Student: The target is biotin--protein ligase from Xanthomonadales, possibly just one domain of it.

Target sequence: MHGEYKMPGGKLIVIDLDVHGDRLAGVQLSGDFFLEPDDALNTINRTLTGQPAAADQADIAAALHAALGPEVTMYGISPDAIAVAVQRALRGEPAA

Starting minibinder: GPPYVLRLEDENGNVVINHPYDDDEDDLELSAVIYRKVLERARRFMARNPDPSPEQLEAYRRAREKYEELLRRLQ

In silico complex, binder last:
């Protein structure tokens, strides 16, 4: 499953994922944004993997906020924008 | 999807940079900040792994050229 989103004034988010047993699986975040520290991308992928496939946007954003400490800096994206891209992947919406 | 502009993995195989493309540049200042940070991280990773693939070297070269272009456009 594949989803894309670009928030206003931001950068492109690309999400690739599967669903196994009503849970997100194999989650990969990509795009022309930047994240600090170096392992923040992996933290996001691990946090999203195992989330309920029925989770709404707010649930996904909250899980990301909880997993990402104050030391994490996002350039061009946000937890809410990532959650939109995840929802688009689950709904099968075409790329923009 | 399009080919990756830059993909870097750490020593455990975890992906830490994954830029599939960059042909949607609308904010030159944000883009310049991002490309500078990408280059800084890529240099650190290549210092830890001194035998990068030809594809990684080409992606680094393209990212550097893009950064220099962005700096020229901001002047």
């Amino acid at each position: 499953m594949h989803g894309e989103y670009k928030m206003p004034g931001g950068k492109l988010i690309v999400i690739d994922l599967d669903v196994h047993g009503d849970r997100l699986a194999g989650v990969q975040l990509s795009g022309d944004f930047f994240l600090e520290p170096d392992d923040a991308l992996n933290t996001i992928n691990r946090t999203l993997t195992g989330q309920p496939a029925a989770a709404d946007q707010a649930d996904i954003a909250a899980a990301l906020h909880a997993a990402l400490g104050p030391e994490v800096t996002m350039y061009g994206i946000s937890p809410d924008a990532i959650a939109v891209a995840v929802q688009r992947a689950l709904r099968g919406e075409p790329a923009a | 999807g399009p080919p990756y502009v830059l993909r870097l993995e750490d020593e455990n195989g975890n992906v830490v940079i994954n830029h599939p493309y960059d042909d949607d540049e609308d904010d030159l200042e944000l883009s310049a900040v991002i490309y500078r940070k990408v280059l800084e991280r890529a240099r650190r990773f290549m210092a830890r792994n001194p035998d990068p693939s030809p594809e990684q070297l080409e992606a680094y070269r393209r990212a550097r050229e893009k950064y220099e272009e962005l700096l020229r456009r901001l002047q």

Tutor: All structures and binding outcomes here are predictions from modeled complexes, not measurements.

Student: Would V15K/N18Q/D22E loosen the binder's grip?

Tutor: No, its predicted grip stays about the same. In a shifted pose, Gln18 lacks Asn18's strand-like backbone hydrogen bond to target Gly31, and Lys15 makes no lasting contact. Binder Leu30 gains packing against target Gly76, which may compensate. The starting design remains the incumbent.

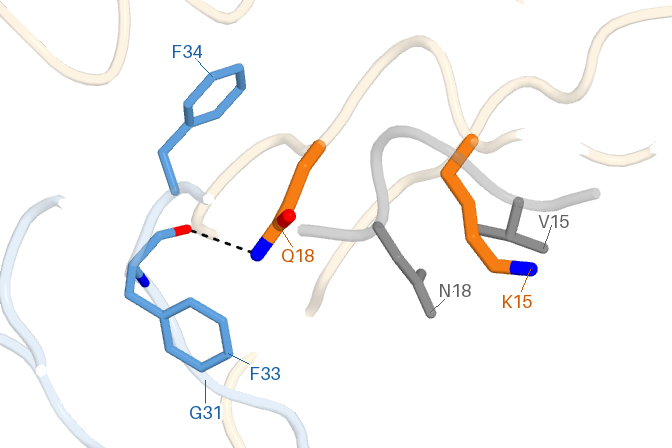
N18Q and V15K near target Gly31, Phe33 and Phe34, with the old binder overlaid on the new pose, old side chains gray, new ones orange and target residues blue. Only one of the repeated predictions is pictured each time, with dashes for its possible hydrogen bonds; the description keeps to bonds found in a majority of the models.

Student: Could N14L/N18T/K37I boost predicted affinity?

Tutor: No, it is predicted to reduce binding. Leu14 and Thr18 find no stable partners, and Ile37, on the first helix, cannot keep lysine's salt bridge to target Glu36. The pose moves, and binder Arg41 loses its hold on target Phe34 and Leu35. No single mutation can be blamed.

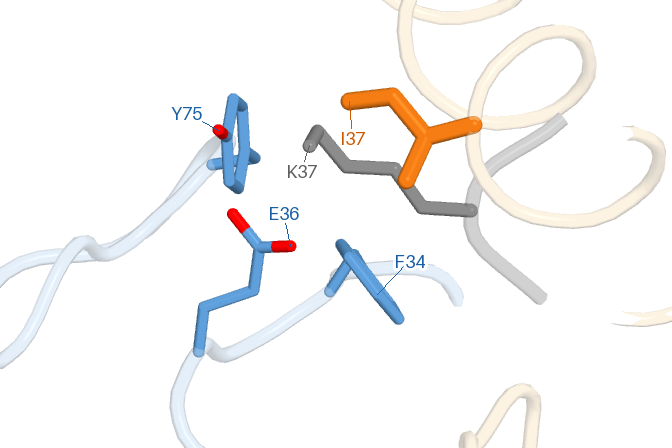
K37I beside target Phe34, Glu36 and Tyr75.

Student: Does H19F improve modeled binding, or is it a liability?

Tutor: Neither; it is predicted to be neutral. Either ring, on the second strand, rests against target Asp32, so the incumbent stays.

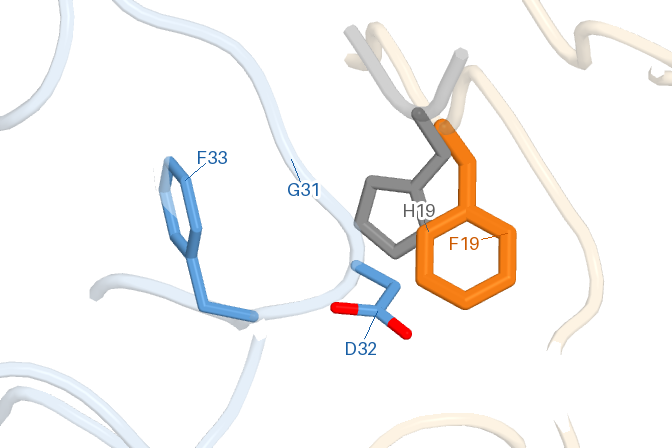
H19F beside target Gly31, Asp32 and Phe33.

Student: Does K37I alone give the target a stronger partner?

Tutor: No, a far weaker one in prediction, with no reliable bound arrangement. Lys37 lies against target Phe34 and Tyr75 and pairs with Glu36. Branched isoleucine may fit poorly there, but without a trustworthy pose the cause is uncertain.

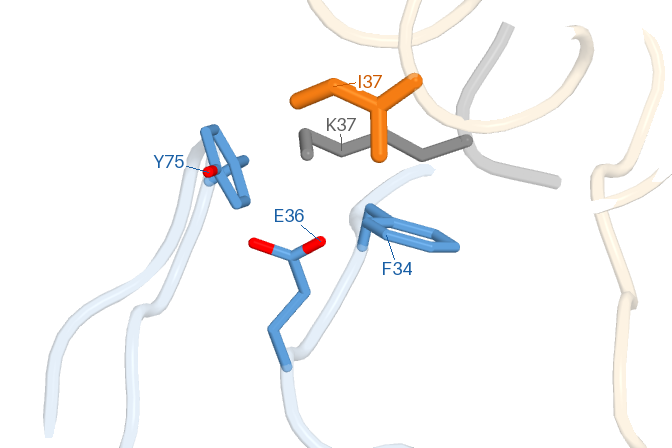
K37I with target Phe34, Glu36 and Tyr75.

Student: Would R7K/N14R/R44H cost the binder its grip?

Tutor: No, the modeled grip holds about level. Position 7 stays unengaged, Arg14 only grazes target Asp39 and Asn42, and His44 gives up arginine's salt bridge to target Asp38. That bridge seems dispensable, though the incumbent stands.

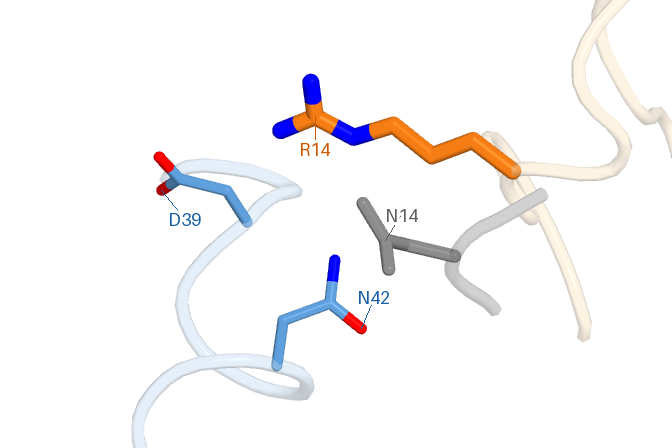
N14R near target Asp39 and Asn42.

Student: Could V16I/P20R/D24E raise the computed affinity?

Tutor: Yes, it is expected to boost binding, and this candidate becomes the incumbent. Pro20, on the second strand, simply rests on target Ser30 and Gly31. Arg20 also reaches target Val14, forms a salt bridge with Asp16, and hydrogen-bonds to Ser30 and, backbone to backbone, to Gly31. Binder Arg7 now bonds to target Gln28. Ile16 and Glu24 touch only lightly, so Arg20 is the plausible driver, although this candidate doesn't isolate it.

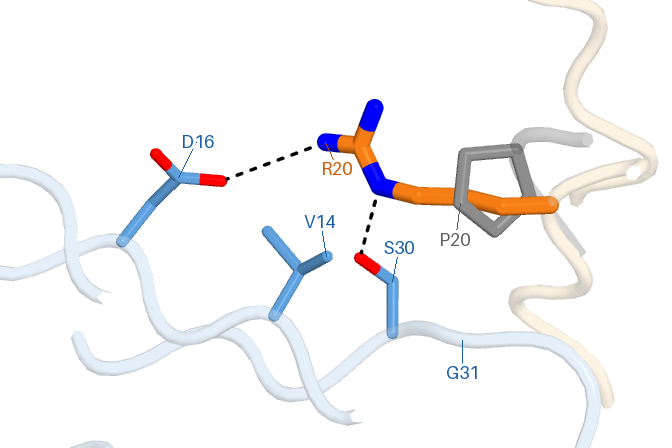
P20R with target Val14, Asp16, Ser30 and Gly31.

Student: Is D26E a help or a liability?

Tutor: It's a predicted liability. Asp26, in a loop, forms a salt bridge with target Lys6, while Glu26 hardly reaches it. The charge is unchanged, so the extra methylene probably misplaces the carboxylate.

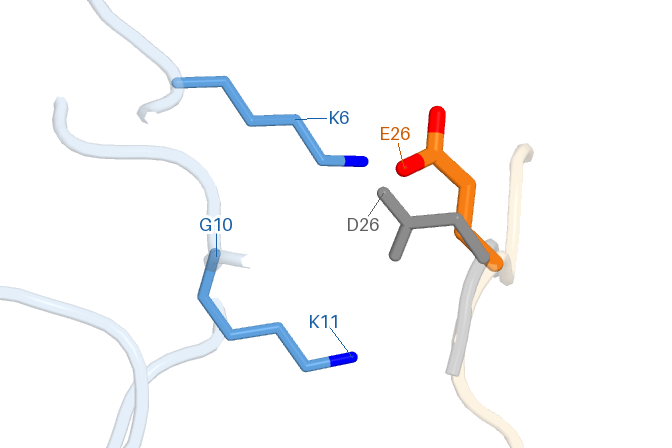
D26E near target Lys6, Gly10 and Lys11.

Student: Does I17L make a stronger partner than the incumbent?

Tutor: Yes, a stronger one by prediction, and it is carried forward. On the second strand, Ile17 just brushes target Leu41, whereas Leu17 settles against target Phe34. Branching farther from the backbone apparently lets it meet that ring. Binder Lys37 also regains packing with target Glu36.

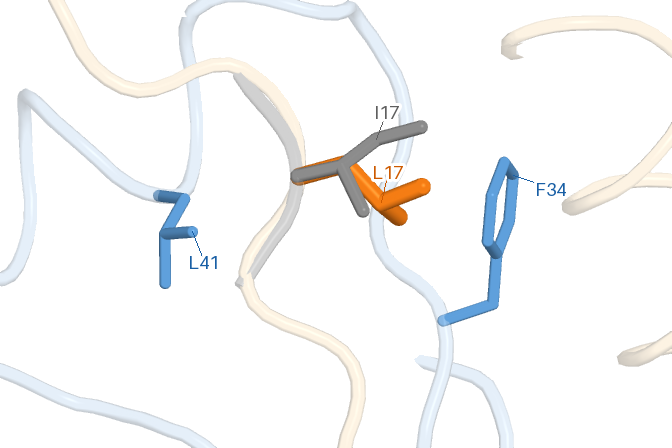
I17L with target Phe34 and Leu41.

Student: Would the I16L/R20P/V38A variant lose grip?

Tutor: Yes, its predicted grip loosens sharply. Pro20 loses arginine's salt bridge and hydrogen bonds, and Leu16 draws back from target Asp38. Ala38 still meets target Phe34, though with less side chain to offer than valine. Any of these could contribute.

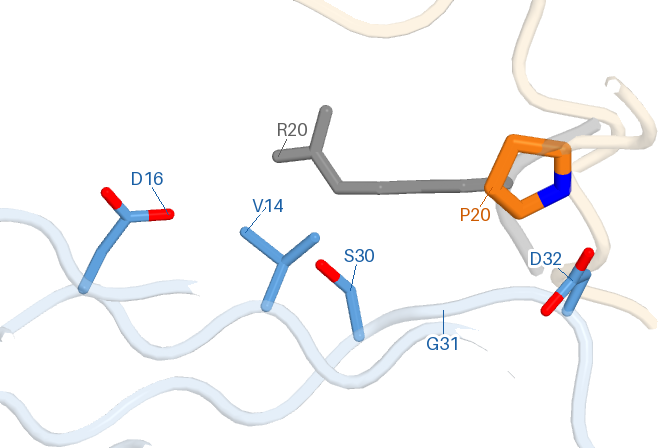
R20P with target Val14, Asp16, Ser30, Gly31 and Asp32.

Student: Could R7Q boost predicted binding?

Tutor: No, it is predicted to weaken it. Arg7, on the first strand, hydrogen-bonds to target Gln28, and the shorter glutamine seems unable to span that gap. Binder Val15 also slips off target Asn42.

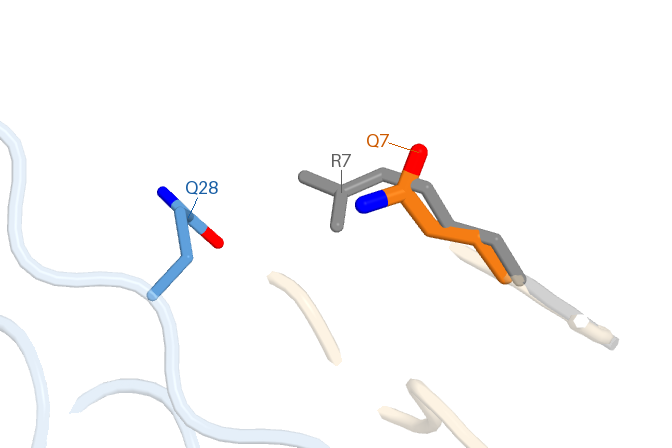
R7Q near target Gln28.

Student: Does H19F/R20P/E29A improve modeled binding or hurt it?

Tutor: It's a large liability in the models. Phe19 cannot make the hydrogen bonds that His19 now offers to the backbone of target Gly31 and Phe33, and Pro20 again drops arginine's polar contacts. Position 29 stays clear of the target either way.

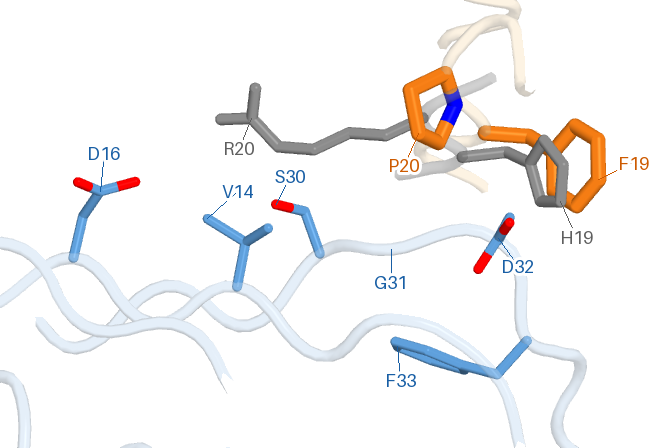
R20P and H19F with target Val14, Asp16, Ser30, Gly31, Asp32 and Phe33.

Student: Does R20P alone give a stronger partner?

Tutor: No, a much weaker one is predicted, so this reversal alone could account for both preceding candidates that contain it. Proline has neither a positive charge for target Asp16 nor a backbone NH for strand pairing. Binder Asn14, Val15 and Asn18 lose contacts too, suggesting that Arg20 anchors the whole stretch.

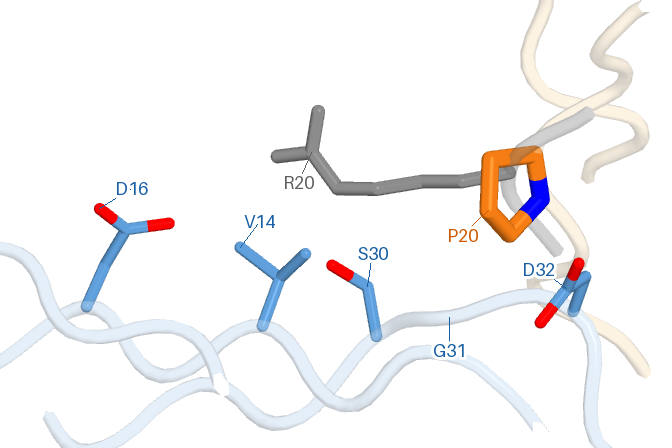
R20P beside target Val14, Asp16, Ser30, Gly31 and Asp32.

Student: Would H19F/E25D/A59G loosen the grip?

Tutor: No, the predicted grip tightens, making this the incumbent. Phe19 still lies on target Asp32 without histidine's hydrogen bonds, Asp25 loses glutamate's salt bridge to target Lys11, and Gly59, on the second helix, is away from the interface. Those changes don't explain a gain. Nearby, though, binder Arg20 adds a backbone bond to target Asp32 and binder Asp22 meets target Leu12, so the strand and loop may seat better. H19F alone was neutral earlier, and the credit stays shared.

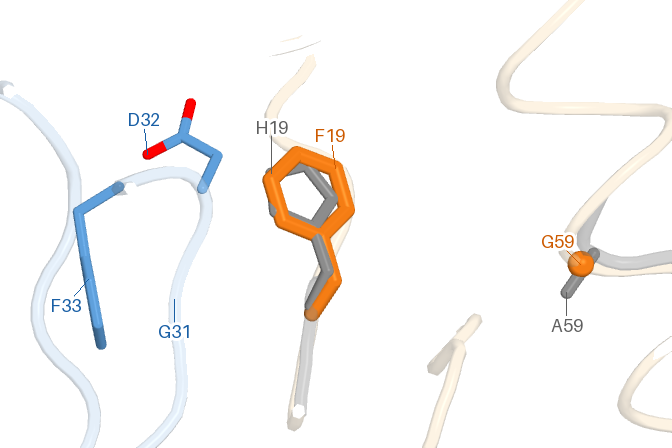
H19F and A59G, with target Gly31, Asp32 and Phe33.

Student: Could N14F increase the computed affinity?

Tutor: No, binding is expected to stay level. Both side chains lean on target Asn42 from a loop, and the larger ring finds nothing new. Asn14 stays.

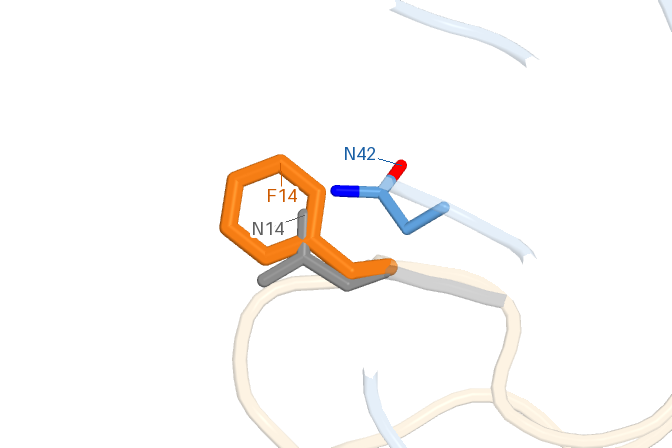
N14F beside target Asn42.

Student: Is N18E an improvement or a liability?

Tutor: Neither; it is computed to be neutral and isn't kept. Glu18 preserves the packing on target Ser30 and the backbone bond to Gly31, but loses asparagine's bond to the Leu29 backbone. Binder Arg7 releases target Gln28 while binder Asp25 pairs with target Lys11, perhaps an even trade.

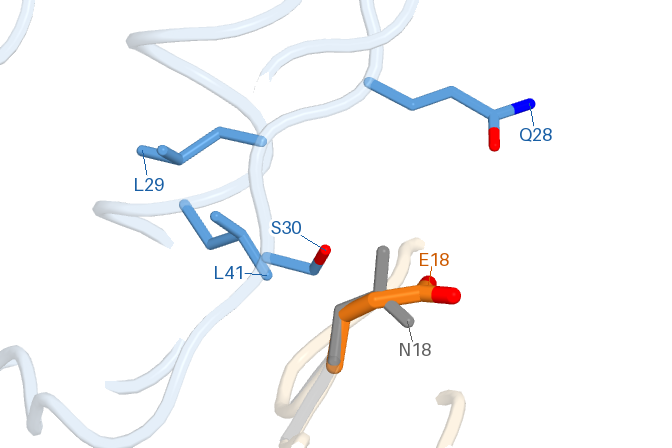
N18E with target Gln28, Leu29, Ser30 and Leu41.

Student: Does D22S/E24D/K37A give the target a stronger partner?

Tutor: No, an equivalent one in prediction. Ser22 gives up a salt bridge to target Lys6 but replaces an unfavorable closeness to target Asp32 with a hydrogen bond. Asp24 keeps the pairing with Lys6. Ala37 retains only the contact with target Phe34, so lysine's bridge to Glu36 is not indispensable here. The earlier trouble with isoleucine may therefore reflect its shape, although the surrounding sequence differs.

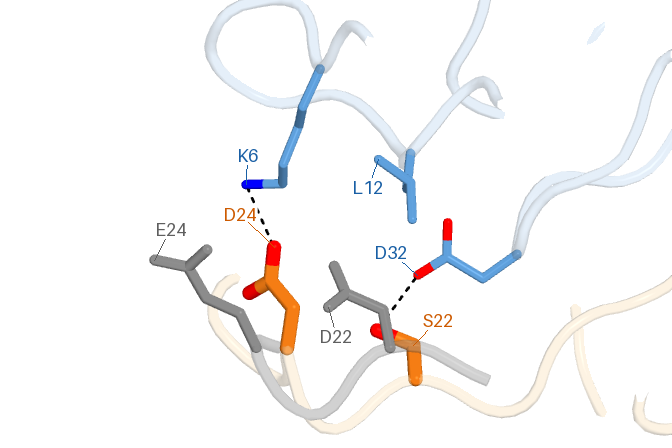
D22S and E24D with target Lys6, Leu12 and Asp32.

Student: Which design comes out best overall?

Tutor: The incumbent carrying V16I/P20R/D24E, I17L and H19F/E25D/A59G. It is predicted to bind far better than the starting design, with a confidently modeled interface.

Final sequence: GPPYVLRLEDENGNVILNFRYDDEDDDLELSAVIYRKVLERARRFMARNPDPSPEQLEGYRRAREKYEELLRRLQ

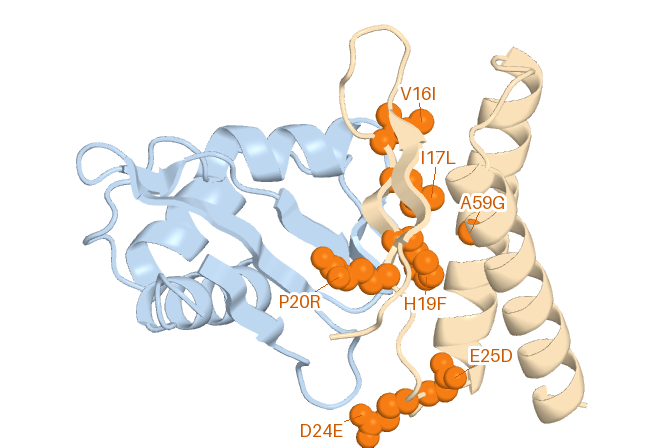
The whole final complex, with the target pale blue, the binder pale orange and side chains that differ from the start as orange spheres.

Student: What does this target want from a binder?

Tutor: The predictions favor a strand that pairs with the target backbone at Gly31 and Asp32, anchored by arginine at binder position 20, which reaches target Asp16 and Ser30. They also favor nonpolar packing around target Phe34, with leucine at binder position 17 joining Ile34 and Val38 from the helix. Binder Arg41 adds a salt bridge to target Asp38, though it is never varied.

At the edges, the models prefer a short acidic side chain at binder position 26 for target Lys6, and arginine at position 7 for target Gln28. Binder positions 14 and 19 tolerate phenylalanine, and position 18 accepts glutamate with its backbone pairing intact. The changes predicted to be worth avoiding are proline at 20 and isoleucine at 37 above all, then glutamate at 26 and glutamine at 7.